Engineer: The target is a PLD phosphodiesterase domain-containing protein from an unclassified Bacteroidota bacterium, and the binder is a nanobody.

Target: MIILYGEELVKELRKHSDNLTERLWIAVPFIGGLQSVRKIIGKNWIENPNVSIRLLTDTDEFNHFNSETIQLIHERGEIKHLSGLHAKIFITDNDCLITSANLTNTAFSKRHEIGIYLDNKASNDTIEVFEEWWKKAEKVSLENLNQLIKKKTTSTEEQSGNHLKTIWVLPSDP

Starting nanobody: QVQLVESGGGLVQPGRSLRLSCAASGYELPFIYLAWYRQAPGKQRELVASIIGSDIINYADSVKGRFTISRDNGKNTVYLQMNSLKPEDTAVYYCNVKSKYYWGQGTQVTVSS

This is the structural model for those sequences.
Amino acid sequence: MIILYGEELVKELRKHSDNLTERLWIAVPFIGGLQSVRKIIGKNWIENPNVSIRLLTDTDEFNHFNSETIQLIHERGEIKHLSGLHAKIFITDNDCLITSANLTNTAFSKRHEIGIYLDNKASNDTIEVFEEWWKKAEKVSLENLNQLIKKKTTSTEEQSGNHLKTIWVLPSDP
Amino acid sequence: QVQLVESGGGLVQPGRSLRLSCAASGYELPFIYLAWYRQAPGKQRELVASIIGSDIINYADSVKGRFTISRDNGKNTVYLQMNSLKPEDTAVYYCNVKSKYYWGQGTQVTVSS
């Protein structure tokens, strides 16, 4: 069990994310821009076709998500929406980081964040929880993503000086 | 379905330049990740350059300072400007969108006296 904070948090995450062979599965409510993601989890997940990519997030928690980052993740893997998700979990192959930090540069460089990297049984239990949530979550299709990006752009142009949450429109009934 | 069409290859003398183009179609959003790879005879395909979004650019060490990757904003077209070409740059060059693992047919670049 390794407690991580400060610079060691991002250093340890990068050590795992630069050497992926199987999966990078992320549960977070907030996601920063492309430069932030590049700094925090590198680029090997983009360029290695053997790495399975999943993002589990809650659109009700997003006031500001980076459209390009979400598009890149959708291009490379799958995105699902789970209402009420507030966990911050980075599954790197068979090891897991549980942390207070979102996938944002602010969290990993400016705030006091803490985390723990898990292996063996604790990592396996965390992966099982992610899989249970993933099964319940609703797929974000390309059509849903396009509509969301359009609505976000329109709202920004119409609401000068005010900030509005993006409304997530899902194509299927529960 | 995604389709990639490369063009601009050819036979050139050392020290000359070529510009490769790749047009991508069949996807509703602009691709965020675009890349050029190359494969010389008897060797594995290697990354030459990649561009993520508009300004996150990466180059293989062997081409830094000589090659420039760029893209047309709002279009799914990527370019590779290849200056100061050397015989070791001889290869088939491939356009790639990594998010869907789609490859073009390749365009041959031959650098020879």

How does it sit?

Analyst: All structures and binding effects here come from computation, not laboratory measurement. Numbering is sequential along each chain, without antibody conventions.

The nanobody rests against a group of target helices. In CDR1, Leu29 lies against the target's Gln71, Leu145 and Asn146, Ile32 nestles among its Leu34, Glu68, Gln71, Leu72 and Glu75, and Tyr33 covers its Ile46 and Glu47. The backbones of Ile32 and Tyr33 hydrogen-bond to Glu75. CDR2 meets the target's Leu34, Gln35, Lys43 and Ile46, while Ser99 in CDR3 touches its Arg76.

Engineer: What does the trial I32R/S99Q do?

Analyst: It is predicted to impair binding. The variant has no reliable placement, so its contacts are unknown. Arg32 puts a long, charged side chain where isoleucine fits against the target's Leu34 and Leu72, a plausible cost, though Gln99 could contribute.

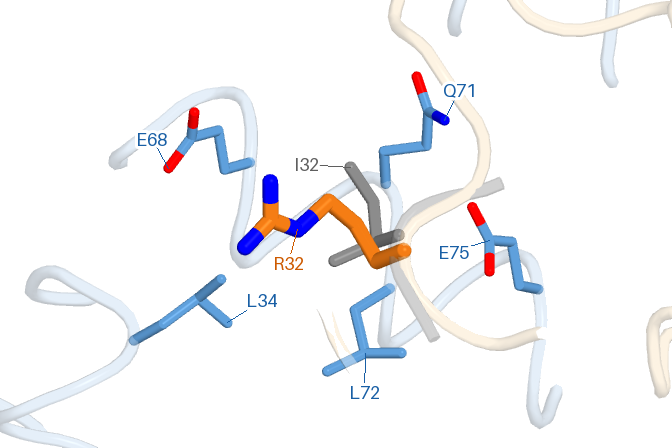
I32R is shown with target Leu34, Glu68, Gln71, Leu72 and Glu75, the old side chain gray, the new one orange and the target's residues blue. Dashes in these pictures mark polar contacts in a single prediction; the description keeps to bonds found in a majority of the models.

Engineer: And L29Q/D55N/S99R?

Analyst: These mutations are predicted to impair binding severely, and the pose is uncertain. Gln29 may suit the target's Leu145 less than leucine does, and Arg99 could repel its Arg76. The binder's Asp55 only grazes target Gln35 to begin with.

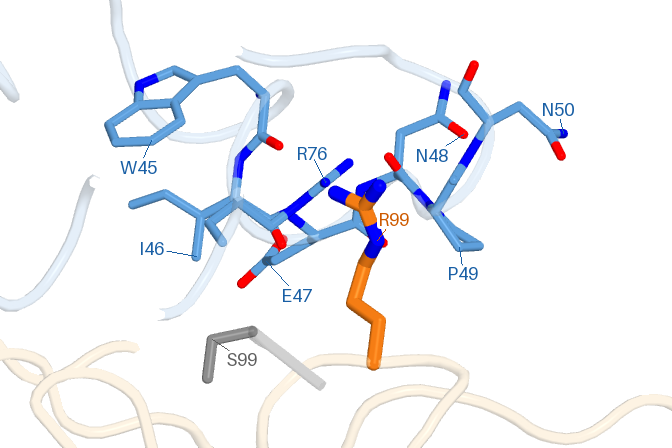
S99R, laid onto the earlier pose, appears with target Trp45 through Asn50 and Arg76.

Engineer: What about Y27H in CDR1 with I56V in CDR2?

Analyst: The pair is predicted to impair binding. Tyr27 leans on the target's Glu75 and Leu142, whereas the smaller histidine makes no lasting contact. Val56 keeps target Leu34 and Gln35 and adds Arg38, but the binder's Ile32 loses target Leu34 and Glu68. Looser CDR1 packing may be the cost.

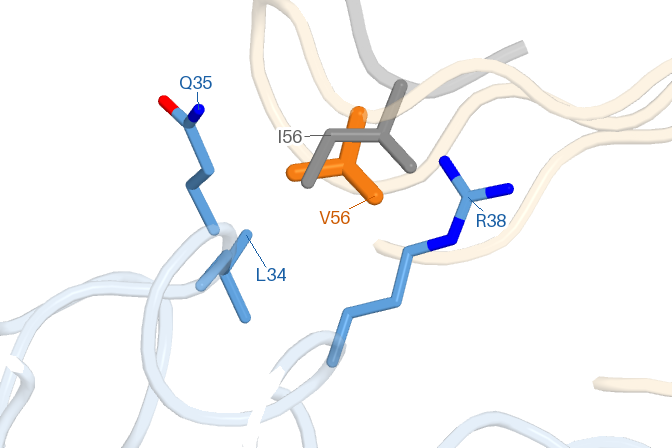
I56V is shown beside target Leu34, Gln35 and Arg38.

Engineer: How does L29Q/I32R/I56L fare?

Analyst: It is predicted to impair binding greatly. No dependable pose emerges, but two hydrophobic CDR1 contact residues turn polar together, which could deprive the target's leucines of suitable partners.

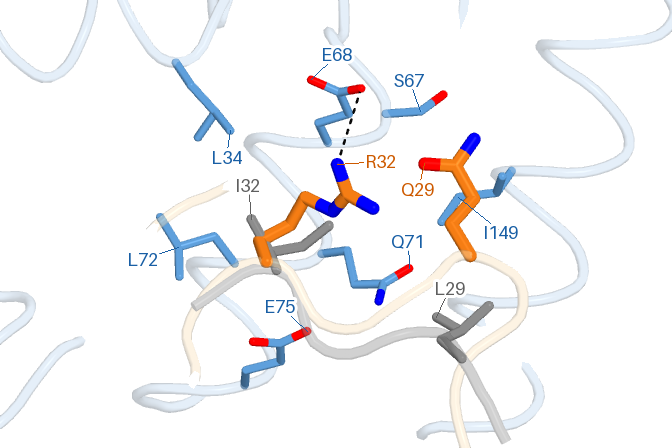
I32R and L29Q appear with target Leu34, Ser67, Glu68, Gln71, Leu72, Glu75 and Ile149.

Engineer: Suppose the mutations are I32Y/Y33K/S99T.

Analyst: They are predicted to impair binding sharply, with the placement unresolved. Tyrosine may be too large for the space Ile32 occupies, and Lys33 lacks the ring that covers the target's Ile46.

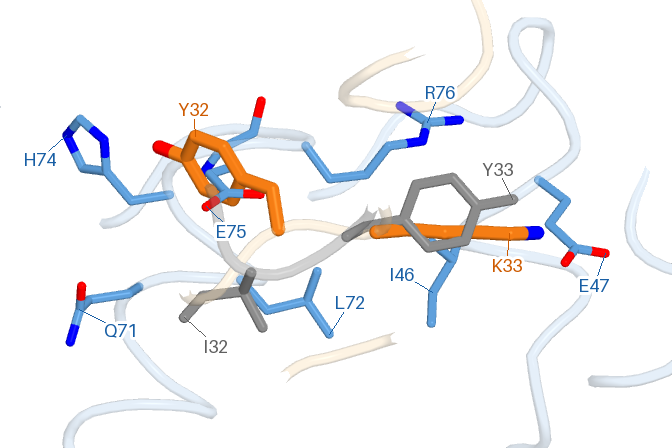
I32Y and Y33K, laid onto the earlier pose, appear with target Ile46, Glu47, Gln71, Leu72, His74, Glu75 and Arg76.

Engineer: What happens with Y33V/S99A?

Analyst: This trial is predicted to impair binding. Valine is hydrophobic but probably too short to span the target's Ile46 and Glu47 as tyrosine does. Without a trustworthy pose or separate variants, that remains an inference.

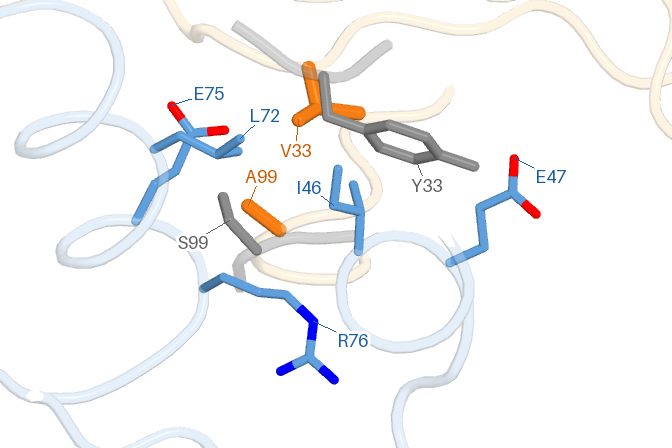
Y33V and S99A are shown with target Ile46, Glu47, Leu72, Glu75 and Arg76.

Engineer: And I32W/S54K/Y101W, one in each CDR?

Analyst: Together they are predicted to impair binding heavily, and the docking is uncertain. Only Ile32 holds a steady contact beforehand, so crowding by tryptophan there is a natural suspect.

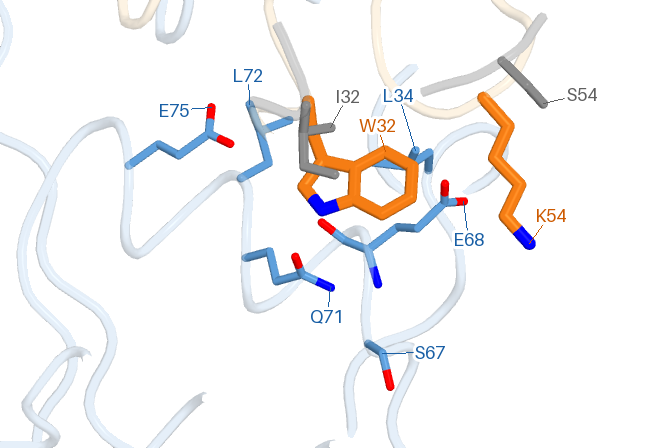
I32W and S54K, laid onto the earlier pose, appear with target Leu34, Ser67, Glu68, Gln71, Leu72 and Glu75.

Engineer: What about K98G/K100R in CDR3?

Analyst: The pair is predicted to improve binding greatly and becomes the running best. Neither lysine engages the target consistently. Arg100 now lies against the target's Arg76, despite their like charges, and hydrogen-bonds to the backbone at Glu75 and Arg76. Gly98 just brushes Glu75, but removing a long side chain may let the loop settle closer. The binder's Glu28 also gains a salt bridge to target Lys150.

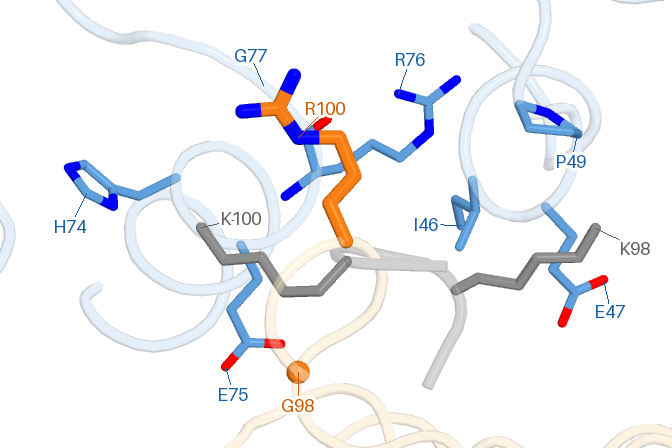
K100R and K98G appear with target Ile46, Glu47, Pro49 and His74 through Gly77.

Engineer: From that design, what does Y33D/I56F/G98R do?

Analyst: It is predicted to impair binding badly. The nanobody moves to a different pose: Asp33 pairs with the target's Arg23, Phe56 meets its Asn50, Val51 and Ser52, and Arg98 its Asn124. In the running best, Tyr33 hydrogen-bonds to target Glu47, an acid that aspartate might repel.

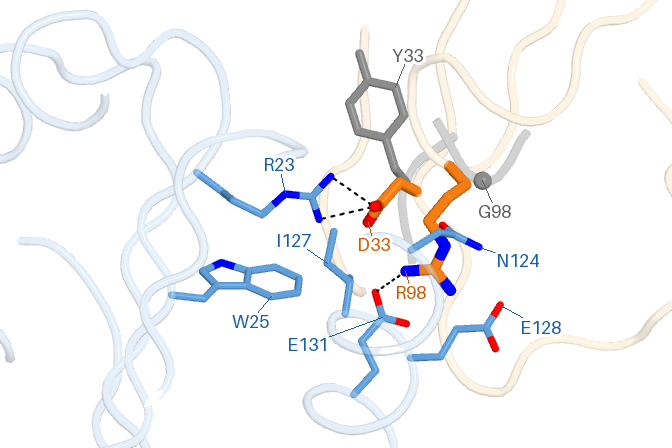
Y33D and G98R, with the old binder laid onto the new pose, appear beside target Arg23, Trp25, Asn124, Ile127, Glu128 and Glu131.

Engineer: How about P30I/L34M/N58D?

Analyst: This combination is predicted to improve binding, and all three mutations carry forward. In CDR2, Asn58 hydrogen-bonds to the target's Lys43, while Asp58 forms salt bridges with both Lys43 and Arg38. That charge match is a likely contributor, though it is not isolated. In CDR1, Ile30 loses proline's backbone hydrogen bond to target Gln71, and the binder's position 34 makes no steady contact either way.

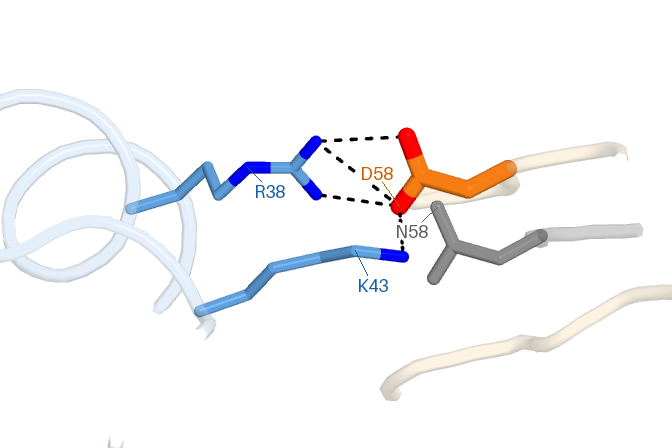
N58D is shown with target Arg38 and Lys43.

Engineer: What comes of Y33R/I56Y?

Analyst: These mutations are predicted to impair binding. Arg33 makes a salt bridge with the target's Glu47 but gives up tyrosine's packing against Ile46, and the binder's Ile32 loses some packing too. Tyr56 keeps isoleucine's partners. The charge pair apparently cannot make up for the lost fit.

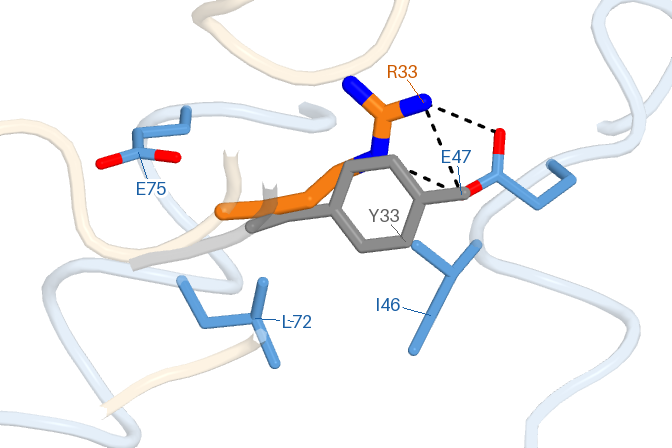
Y33R appears with target Ile46, Glu47, Leu72 and Glu75.

Engineer: And F31T/Y33L/G98A?

Analyst: They are predicted to impair binding substantially. Thr31 only skims the target's Glu75, where phenylalanine rests. Leu33 reaches its Ile46, Leu72 and Arg76 but loses Glu47, while Ala98 adds little. The pose shifts, taking the binder's Leu29 off target Leu145 and Asn146. The two rings may help hold CDR1 in register.

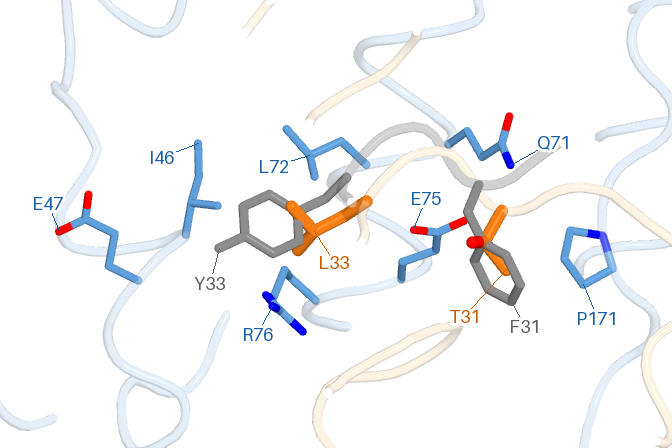
Y33L and F31T appear with target Ile46, Glu47, Gln71, Leu72, Glu75, Arg76 and Pro171.

Engineer: What does E28L/I52R give?

Analyst: The trial is predicted to impair binding strongly. Leu28 keeps target Leu142 and adds Asn146. In CDR2, however, Arg52 trades isoleucine's contact with target Leu34 for a spot beside the positively charged Arg38. Repulsion and crowding could explain why the binder's Tyr33 also loses target Glu47, and Asp58 its bridge to Lys43.

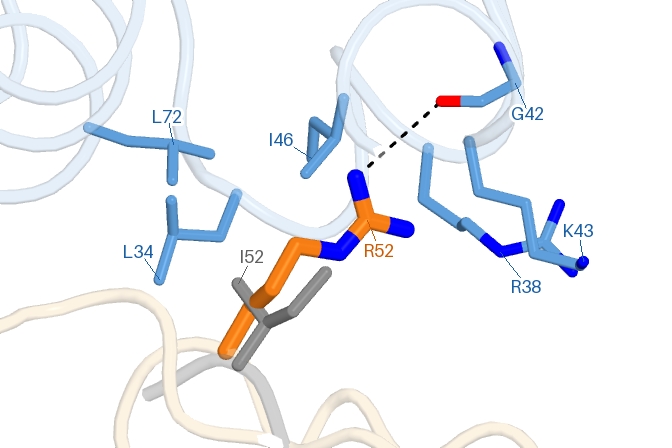
I52R is shown with target Leu34, Arg38, Gly42, Lys43, Ile46 and Leu72.

Engineer: And E28W/I52L/I56T?

Analyst: These too are predicted to impair binding greatly. Trp28 retains target Leu142, but Leu52 leaves the target's Leu34 for Ile46 and Leu72, and the polar Thr56 only grazes Gln35 and Arg38. Neither CDR2 position now covers Leu34, which plausibly matters.

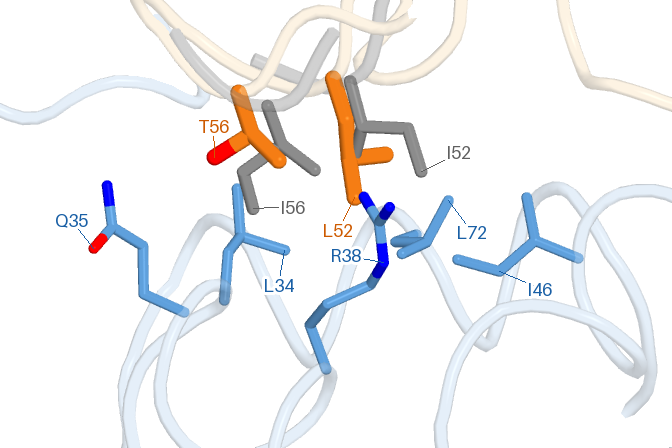
I56T and I52L appear with target Leu34, Gln35, Arg38, Ile46 and Leu72.

Engineer: How does F31Y/I32L/G98M compare?

Analyst: It is predicted to impair binding. Met98 gains contact with the target's Ile46, Leu72, Glu75 and Arg76. Yet Leu32 loses target Leu34 and Glu75, Tyr31 scarcely reaches Glu75, and the backbone hydrogen bonds from binder positions 32 and 33 disappear. Methionine may displace CDR1, or leucine's different branching may fit poorly.

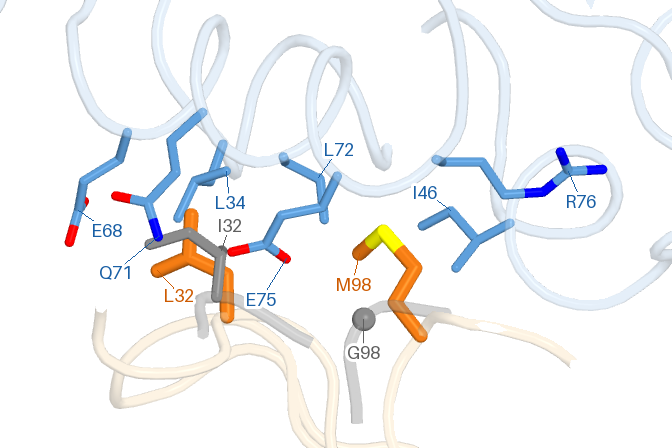
I32L and G98M appear with target Leu34, Ile46, Glu68, Gln71, Leu72, Glu75 and Arg76.

Engineer: What about S99A/R100K/Y101G in CDR3?

Analyst: This is predicted to leave binding about the same, so the running best stands. Ala99 keeps the target's Arg76 and adds Ile46. Lys100 touches its Pro49, as arginine does, and also rests on Arg76. Gly101 surrenders tyrosine's contacts with target Glu75 and Arg76, so gains and losses may cancel.

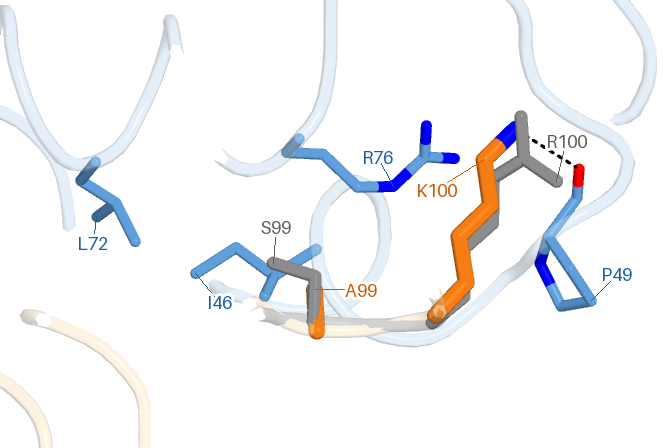
R100K and S99A are shown with target Ile46, Pro49, Leu72 and Arg76.

Engineer: And Y33D/I56L?

Analyst: The pair is predicted to impair binding severely. Leu56 preserves isoleucine's partners. Asp33 keeps the backbone hydrogen bond to target Glu75 but loses Ile46 and Glu47. A short acid between two target glutamates seems a poor substitute for the ring.

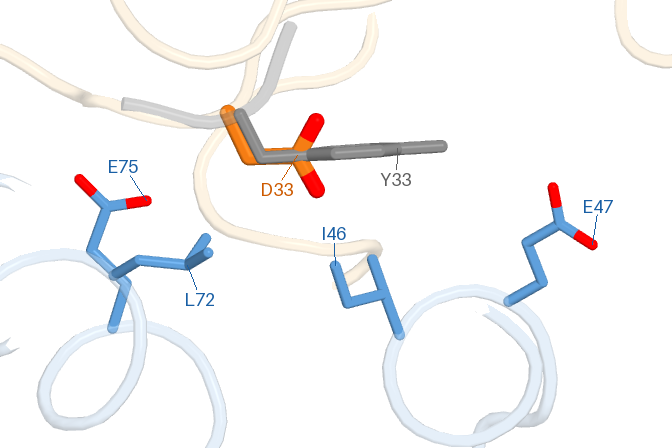
Y33D appears with target Ile46, Glu47, Leu72 and Glu75.

Engineer: What does I52V/S99A/R100K do?

Analyst: It is predicted to improve binding and becomes the running best. Val52 still touches the target's Leu34, and Ala99 its Arg76. Lys100 lies against target Pro49 and Arg76 and gains a hydrogen bond to the Pro49 backbone, although the binder's Asp58 loses its bridge to Lys43. The neutral trial shares both CDR3 mutations, so the difference could come from Val52, keeping Tyr101, or both.

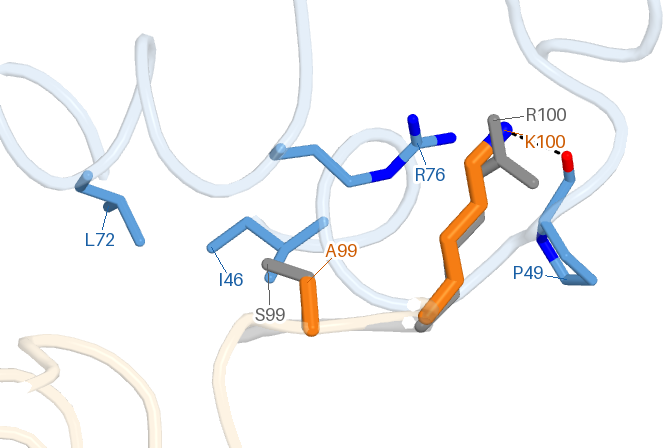
R100K and S99A appear beside target Ile46, Pro49, Leu72 and Arg76.

Engineer: Which design is best overall?

Analyst: That one, with a confidently modelled interface and far better predicted binding than the start. It carries P30I/L34M/I52V/N58D/K98G/S99A, with position 100 back to its original lysine.

Final nanobody: QVQLVESGGGLVQPGRSLRLSCAASGYELIFIYMAWYRQAPGKQRELVASIVGSDIIDYADSVKGRFTISRDNGKNTVYLQMNSLKPEDTAVYYCNVGAKYYWGQGTQVTVSS

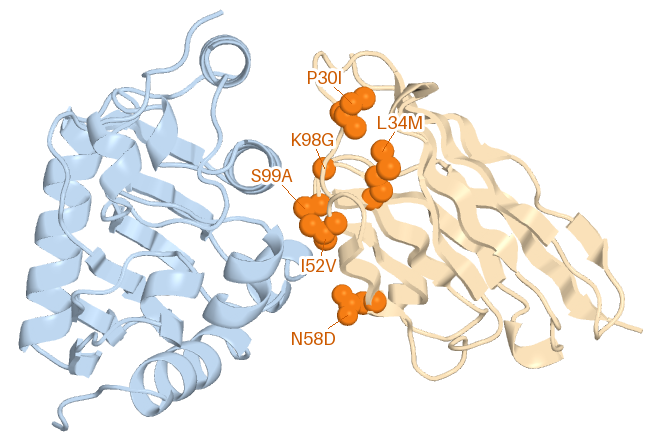
The final complex shows the target in pale blue and the binder in pale orange, with side chains that differ from the start as orange spheres.

Engineer: So what does this target want from a binder?

Analyst: The predictions favor a closely fitted CDR1: Tyr27 and Leu29 against the target's Leu142, Phe31 against its Glu75, Ile32 between its Leu34 and Leu72, and Tyr33 across its Ile46 and Glu47. The backbone at binder positions 32 and 33 should stay hydrogen-bonded to Glu75.

In CDR2, they favor valine or isoleucine at 52 and isoleucine at 56 to cover target Leu34, with aspartate at 58 facing its Arg38 and Lys43. In CDR3, they favor glycine at 98, a small residue at 99, lysine or arginine at 100 near target Pro49, and probably tyrosine at 101 against its Arg76.

Because mutations come in groups, individual roles remain inferences. Still, the predictions argue against bulk or charge at binder position 32, replacing Tyr33, a polar residue at 29, arginine at 52 and large side chains at 98.